# Mutating a minibinder against RlpA

The target is the probable endolytic peptidoglycan transglycosylase RlpA from a Verrucomicrobiae bacterium.

Target sequence: MTEKWYALTGLAALAFLGVSCQSTSLTNSDFYEPARSSHGETQHGSASWYSVRTNGRRTASGVPLSDHEYTAAHRSLPFGTLVKVTNQRNGRSQIVRITDRGPYIRGRIIDVSKKTADELDMVRSGVIPVEIEVLRAPNQA

Starting minibinder: SEEEKIMKARRLFFRLMAALGTPDLFKEVKEKFKKFLEKIEDEEERRRVFLRGAQIFMEEADDRYEEVALKLVQKMNRELLQ

The predicted pose of the binder on its target:
Amino acid sequence: MTEKWYALTGLAALAFLGVSCQSTSLTNSDFYEPARSSHGETQHGSASWYSVRTNGRRTASGVPLSDHEYTAAHRSLPFGTLVKVTNQRNGRSQIVRITDRGPYIRGRIIDVSKKTADELDMVRSGVIPVEIEVLRAPNQA
Amino acid sequence: SEEEKIMKARRLFFRLMAALGTPDLFKEVKEKFKKFLEKIEDEEERRRVFLRGAQIFMEEADDRYEEVALKLVQKMNRELLQ
């Protein structure tokens, strides 16, 4: 499965059509440029969490959202990327797979699954400072 | 309350933005947003909820996506309030 083309070329193709036709839903993605960090690079920002109840099961990758899996949403990392998320307040961490897009709130760099939020002890607080580190991109040999 | 409705509209805008690259998901979220707005019987309240939710969404969206956020709001204004 070629997630790279989906993240980059698929969005561009939809944006190229650029019409408000019901079958072609978007023009805005031709201004989308994936943020790329160096492999192994860390990022700092805030994280929140989401659940099947608040989001439904549909994700941008097509992998269903589950409250029992370690997954997350990220603006631009390829689907399938493994990321270590560390709660900077308590030092707890978890490895998650990127399966979804967003968040787009200023300062928010990742939204984690409910299960991940439980592990990071962040469910009650809702939003926490995190460090994330890319561990493995999809298709890495 | 009206504030709760405003925050739900804000959330739906962010969900639409996250679905920009996934047409079937975007359409599904747009339909949910449309149905949510239709449940607000008072036309003036509906417009306030949409507008205030859009304002918060645009204020909170990362600066790198300011143009995308604005275009999304304009598109939804045309498609959901007409």
């Amino acid at each position: 499965m070629t997630e790279k083309w989906y993240a980059l070329t698929g969005l561009a193709a939809l944006a190229f059509l650029g019409v408000s036709c019901q079958s072609t839903s978007l023009t805005n993605s031709d201004f989308y440029e994936p943020a790329r960090s160096s492999h192994g690079e860390t990022q700092h920002g805030s994280a929140s969490w989401y659940s099947v109840r608040t989001n439904g099961r549909r994700t941008a990758s097509g992998v269903p959202l589950s409250d029992h899996e370690y997954t997350a949403a990220h603006r631009s990392l390829p689907f399938g990327t493994l990321v270590k998320v560390t709660n900077q307040r308590n030092g707890r961490s978890q490895i998650v797979r990127i399966t979804d897009r967003g968040p787009y709130i200023r300062g928010r760099i990742i939204d984690v699954s409910k299960k991940t939020a439980d592990e990071l002890d962040m469910v009650r607080s809702g939003v926490i400072p995190v460090e994330i580190e890319v561990l493995r991109a999809p298709n890495q040999a | 309350s009206e504030e709760e409705k405003i925050m739900k509209a804000r959330r739906l805008f962010f969900r639409l933005m996250a679905a920009l690259g996934t047409p079937d998901l975007f359409k599904e979220v747009k339909e949910k947003f449309k149905k949510f707005l239709e449940k607000i019987e008072d036309e003036e309240e509906r417009r306030r909820v949409f507008l205030r939710g859009a304002q918060i969404f645009m204020e909170e969206a990362d600066d790198r996506y300011e143009e995308v956020a604005l275009k999304l709001v304009q598109k939804m204004n045309r498609e959901l309030l007409q």

All structures and outcomes here are computed predictions, with no binding measurements behind them.

## Round 1: p.Arg15Val

Arg15, in the binder's first helix, rests against target Asn55 and hydrogen-bonds to its backbone. What happens with valine there?

Result: Predicted binding is far weaker, and no reliable pose emerges. A short, nonpolar side chain cannot make that hydrogen bond, which probably contributes. The starting design remains the baseline.

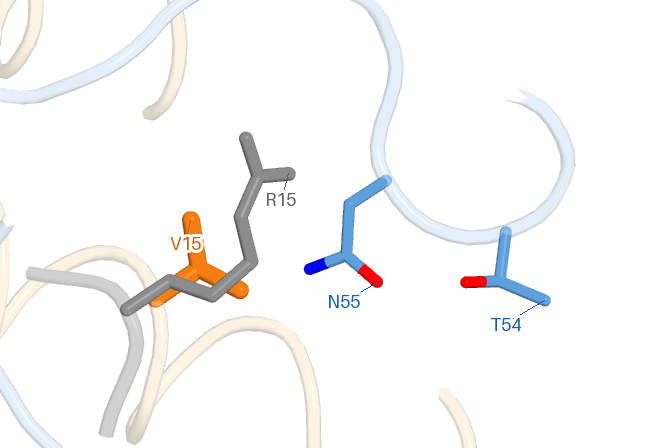
p.Arg15Val beside target Thr54 and Asn55, with the old side chain gray, the new one orange and target residues blue. The close-ups each come from a single predicted structure, whose polar contacts are dashed; the text goes by what most predictions agree on, which may be fewer bonds.

## Round 2: p.Ala19Lys

Binder Ala19, in helix 1, has no consistent target contact. How does lysine compare?

Result: The variant ranks lower and cannot be placed with confidence, so it is dropped. A long, positive side chain may fit poorly near the target's arginines.

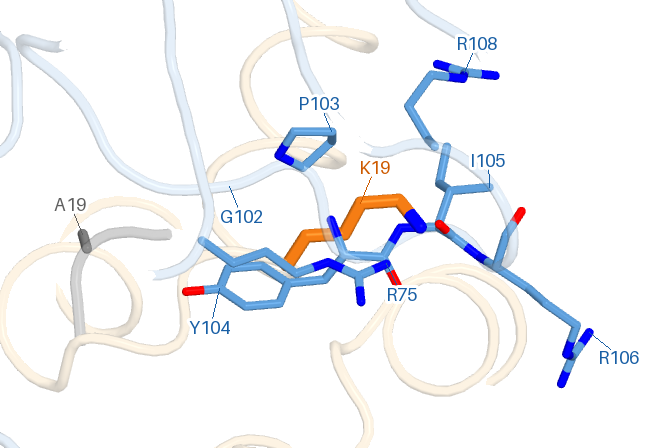
p.Ala19Lys overlaid on the earlier pose, near target Arg75, Tyr104, Arg106 and Arg108.

## Round 3: p.Lys30Arg

Lys30, in binder helix 2, makes no lasting contact with the target. What does arginine do?

Result: Predicted affinity is about the same, and the baseline stands. The pose shifts, but arginine keeps the charge and likewise finds no partner.

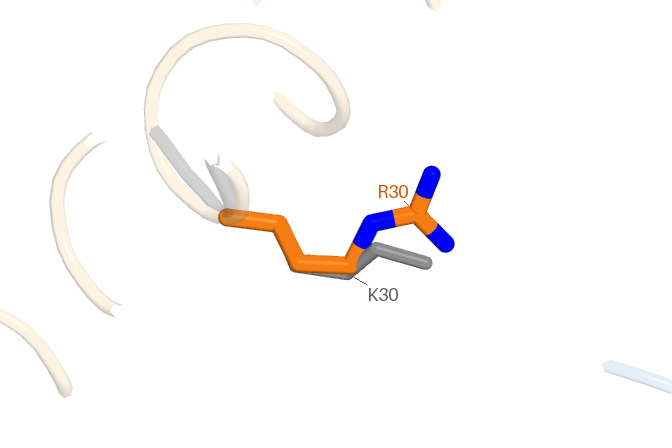
p.Lys30Arg, with no target residue close enough to draw.

## Round 4: p.Asp62Thr

Asp62, in the loop between binder helices 3 and 4, packs and forms a salt bridge with target Arg75, and shares a backbone hydrogen bond with target Tyr104. How does threonine fare?

Result: The modelled interaction gets much weaker, with no dependable pose, and the mutation is discarded. Neutral threonine cannot form the salt bridge, and its branching may also disturb the loop.

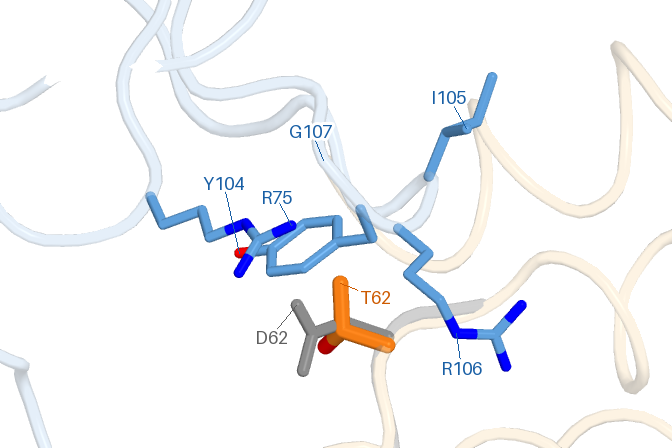
p.Asp62Thr overlaid on the earlier pose, near target Arg75, Tyr104 and Arg106.

## Round 5: p.Pro23Leu

Pro23 opens binder helix 2 and has no steady partner on the target. What follows from leucine?

Result: Predicted affinity decreases and the pose becomes uncertain, so proline stays. Its rigid ring may help set the turn into the helix.

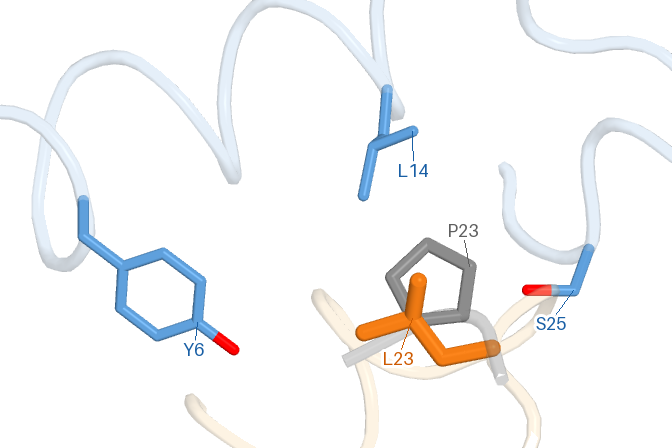
p.Pro23Leu overlaid on the earlier pose, with target Tyr6, Leu14 and Ser25.

## Round 6: p.Arg15Gln

Binder Arg15 in helix 1 contacts target Asn55 and bonds to its backbone. What about glutamine?

Result: The two designs rank about level, leaving the baseline unchanged. In a shifted pose, Gln15 hydrogen-bonds to the backbone of target Thr54. Set beside valine, this suggests that reach and a hydrogen-bond donor matter more than charge.

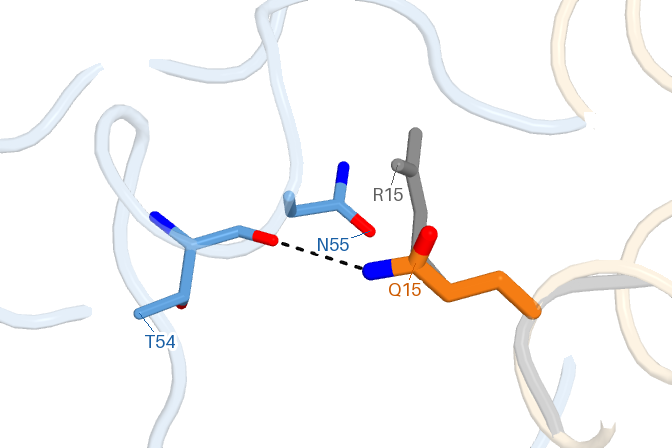
p.Arg15Gln beside target Thr54 and Asn55.

## Round 7: p.Ala18Trp

Ala18, in binder helix 1, only grazes target Ala60, Arg101 and Tyr104. What does tryptophan do here?

Result: Predicted binding hardly changes, and the mutation is not kept. Trp18 lies against target Arg58 and Thr59 and hydrogen-bonds to Asp100. As the pose shifts, binder Asp24 gains a salt bridge with target Arg58, but binder Thr22 loses its bond to target Ala60 and binder Leu25 leaves target Thr59. Gains and losses seem to cancel.

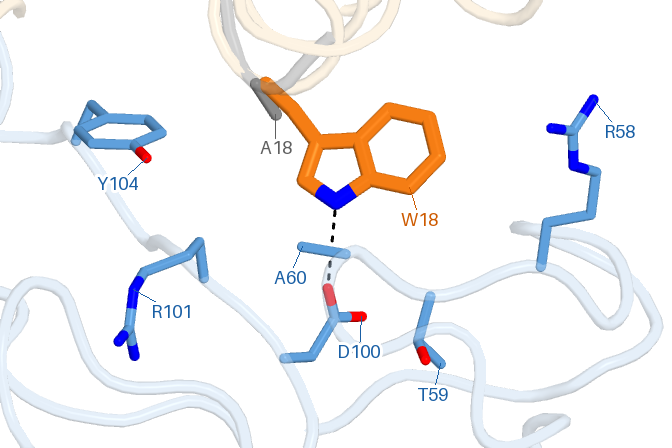
p.Ala18Trp among target Arg58, Thr59, Ala60, Asp100, Arg101 and Tyr104.

## Round 8: p.Leu80Asn

Leu80, near the end of binder helix 4, has no regular target contact. How does asparagine compare?

Result: The variant ranks higher and becomes the baseline. The pose shifts, yet Asn80 has no steady partner either, so contacts do not explain the gain.

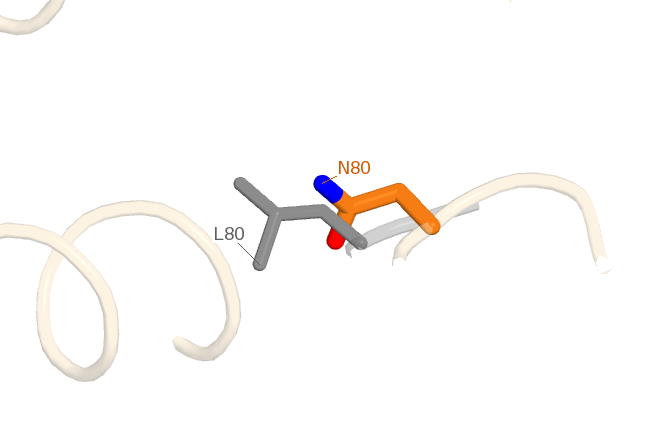
p.Leu80Asn, with no target residue within drawing range.

## Round 9: p.Glu66Pro

Glu66, at the start of binder helix 4, just brushes target Lys4. What is the effect of proline?

Result: The variant is inferior by the score and is set aside. The pose moves, and Pro66 makes no consistent contact. Removing a negative charge near the lysine, or stiffening the backbone, could be responsible.

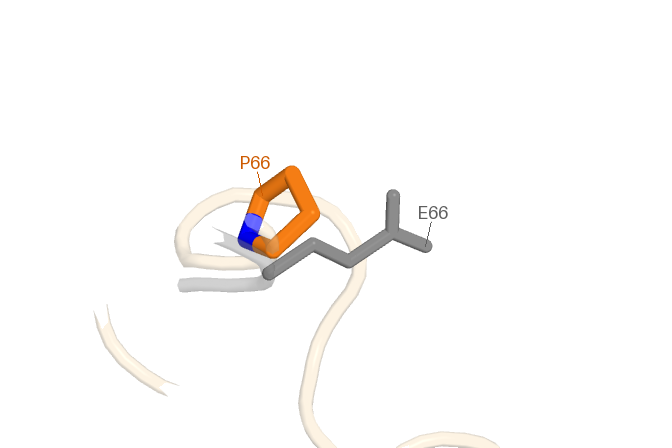
p.Glu66Pro, with no target residue near enough to show.

## Round 10: p.Ala61Val

Binder Ala61, in the loop after helix 3, hydrogen-bonds through its backbone to target Arg106. How does valine fare?

Result: Predicted affinity increases, and Val61 joins the baseline. The backbone bond survives, while a shift in pose brings binder Met17 and Tyr65 against target Phe31. The extra nonpolar bulk may seat the loop more snugly.

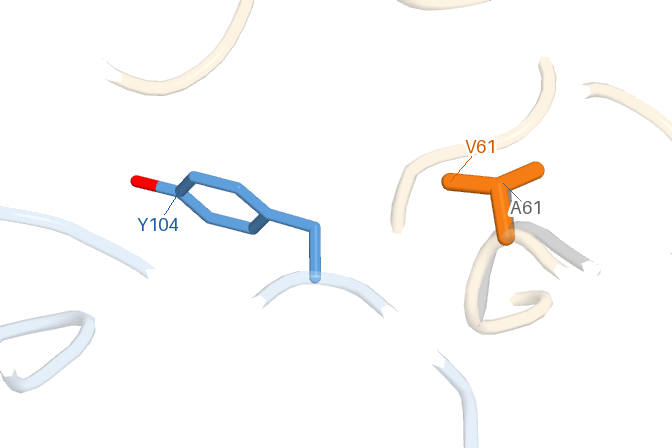
p.Ala61Val beside target Tyr104.

## Round 11: p.Val68Ala + p.Asn77Phe

In binder helix 4, Val68 leans on target Phe31, while Asn77 has no lasting contact. What do alanine and phenylalanine do together?

Result: Predicted binding is weaker, and neither is kept. Ala68 only skims target Leu26, Asp30 and Phe31, and Phe77 finds no partner. In the shifted pose, binder Asp62 stops packing against target Arg106, and binder Tyr65 loses a hydrogen bond to target Glu33. Thinner packing at Phe31 is a plausible cause, but the two mutations cannot be separated.

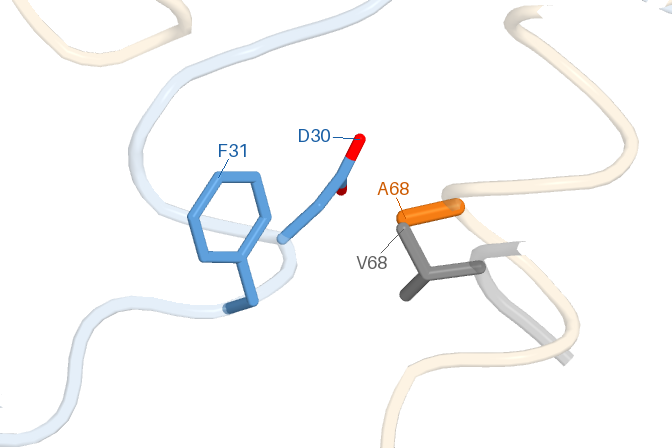
p.Val68Ala beside target Asp30 and Phe31.

## Round 12: p.Ala18Ser + p.Phe57Ala

Binder Ala18 in helix 1 lightly touches target Ala60, Arg101 and Tyr104, and binder Phe57 in helix 3 has no steady contact. How does this pair compare?

Result: The modelled interaction gets stronger, and both enter the baseline. Ser18 sits against target Arg101 and hydrogen-bonds to its backbone, while Ala57 has no partner. The pose shifts, and binder Glu60 now packs against target Ile105. A small hydroxyl plausibly suits the target backbone, though neither mutation can be credited alone.

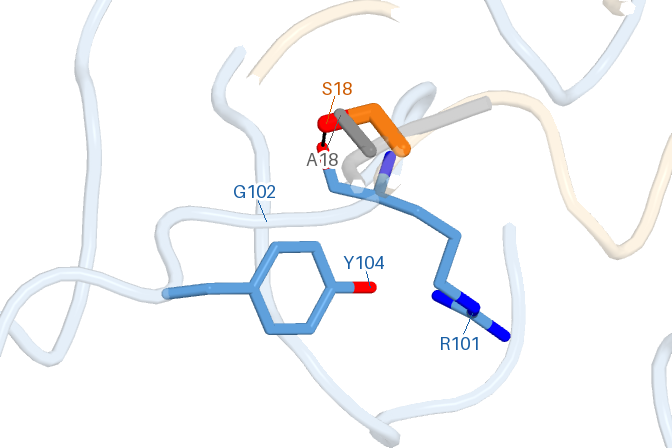
p.Ala18Ser near target Arg101, Gly102 and Tyr104.

## Round 13: p.Thr22Asn

Thr22, in the loop between binder helices 1 and 2, hydrogen-bonds to the backbone of target Ala60. What happens with asparagine?

Result: The ranking barely moves, so threonine stays. Asn22 makes the same bond, although the pose shifts and binder Asp24 loses a salt bridge with target Arg58. Either small polar side chain appears adequate.

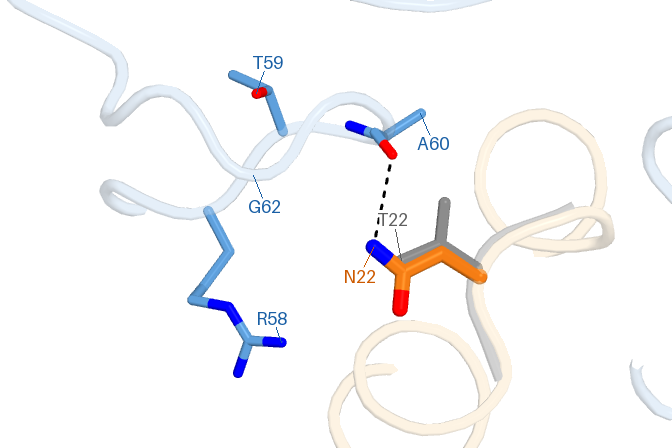
p.Thr22Asn near target Arg58, Thr59, Ala60 and Gly62.

## Round 14: p.Arg15Lys

In the current baseline, Arg15 of binder helix 1 packs and hydrogen-bonds with target Asn55, bonds to the backbone of target Arg58 and forms a salt bridge with target Asp100. How does lysine do?

Result: Predicted affinity holds about steady, and arginine is retained. In a shifted pose, Lys15 keeps all but the salt bridge. As with glutamine, a long hydrogen-bond donor seems sufficient.

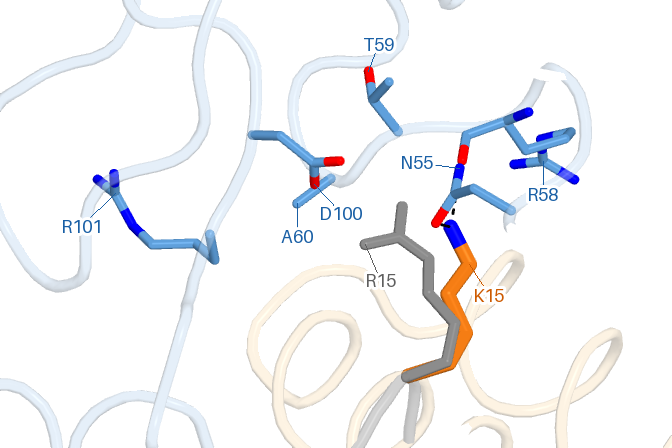
p.Arg15Lys near target Asn55, Arg58 and Asp100.

## Round 15: p.Asn77Leu

Asn77, in binder helix 4, has no consistent target partner. What does leucine do?

Result: The variant is superior by the score and becomes the baseline. Leu77 makes no steady contact either. Leucine favors helices more than asparagine does, so the benefit may lie within the binder.

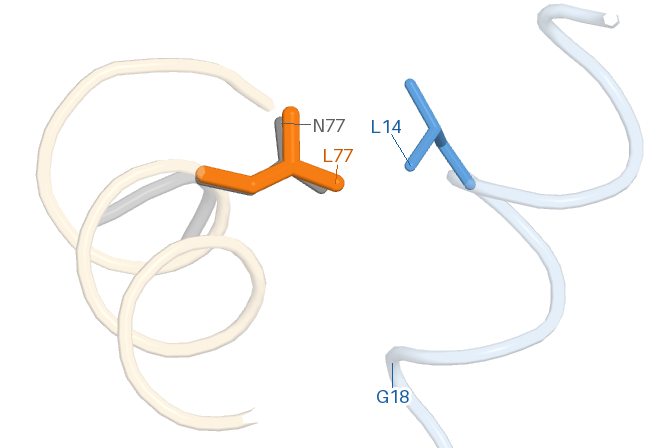
p.Asn77Leu with target Leu14 and Gly18.

## Round 16: p.Gln55Lys

Gln55, in binder helix 3, makes no regular contact with the target. What follows from lysine?

Result: Predicted binding is stronger, and Lys55 is carried forward. It packs against target Trp5, whose ring probably suits lysine's long carbon chain and positive tip. Binder Glu66 also gains a salt bridge with target Lys4, and binder Val73 meets target Leu8.

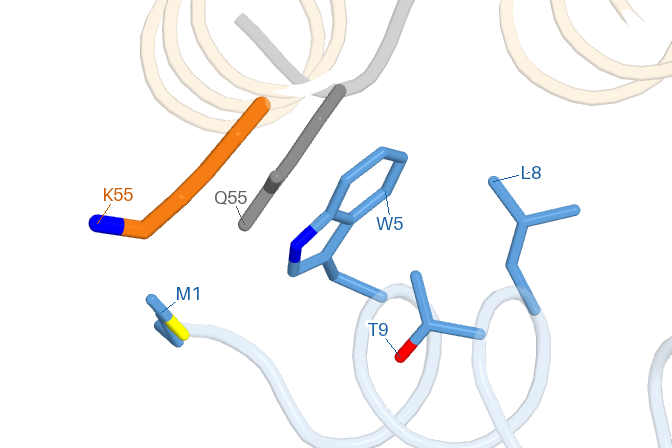
p.Gln55Lys near target Met1, Trp5, Leu8 and Thr9.

## Round 17: p.Arg10Trp

Arg10, in binder helix 1, makes glancing contact with target Ile105. How does tryptophan compare?

Result: The variant ranks far lower, and the baseline stands. The binder adopts a different pose, in which Trp10 has no steady partner. Losing so light a contact hardly explains this; the bulky ring may disfavor the earlier arrangement.

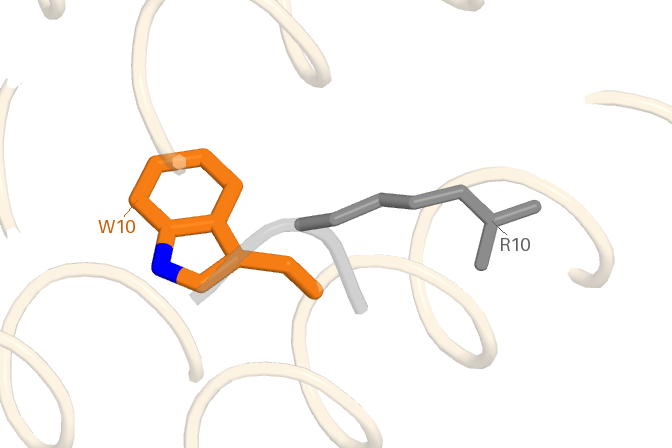
p.Arg10Trp, with no target residue close enough to appear.

## The overall best design

The best design, from round 16, carries p.Ala18Ser + p.Gln55Lys + p.Phe57Ala + p.Ala61Val + p.Asn77Leu + p.Leu80Asn. It ranks far higher than the start, and its interface is predicted with confidence.

Final sequence: SEEEKIMKARRLFFRLMSALGTPDLFKEVKEKFKKFLEKIEDEEERRRVFLRGAKIAMEEVDDRYEEVALKLVQKMLRENLQ

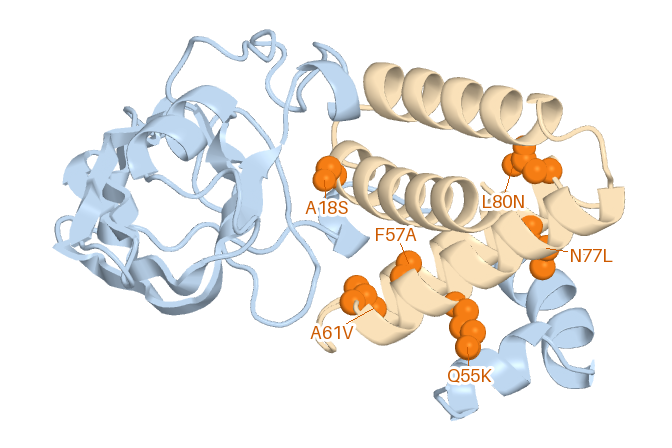
The whole final complex, with the target pale blue, the binder pale orange and the changed side chains as orange spheres.

## What this target wants from a binder

The predictions favor a binder loop running along target Tyr104 to Arg106, with backbone hydrogen bonds, valine at binder position 61, and aspartates at 62 and 63 facing target Arg75 and Arg106. They favor a long polar donor at binder position 15 and a small polar one at 22. Serine at 18 reaches the target backbone, though it was tested only alongside Ala57.

In the model, binder Phe14, Met17, Leu20, Tyr65 and Val68 cover the nonpolar surface formed by target Leu26, Phe31, Tyr104 and Ile105, while binder Leu25 and Glu28 hold target Arg58. At the target's N-terminal helix, the favored arrangement puts binder Lys55 against Trp5, Glu66 against Lys4, and Leu70 and Val73 against Leu8. Binder Leu77 and Asn80 are also favored, without steady contacts.

Within the binder, the predictions argue against valine at 15, threonine at 62 and tryptophan at 10 most strongly, and also against lysine at 19, leucine at 23, proline at 66, and alanine at 68 combined with phenylalanine at 77.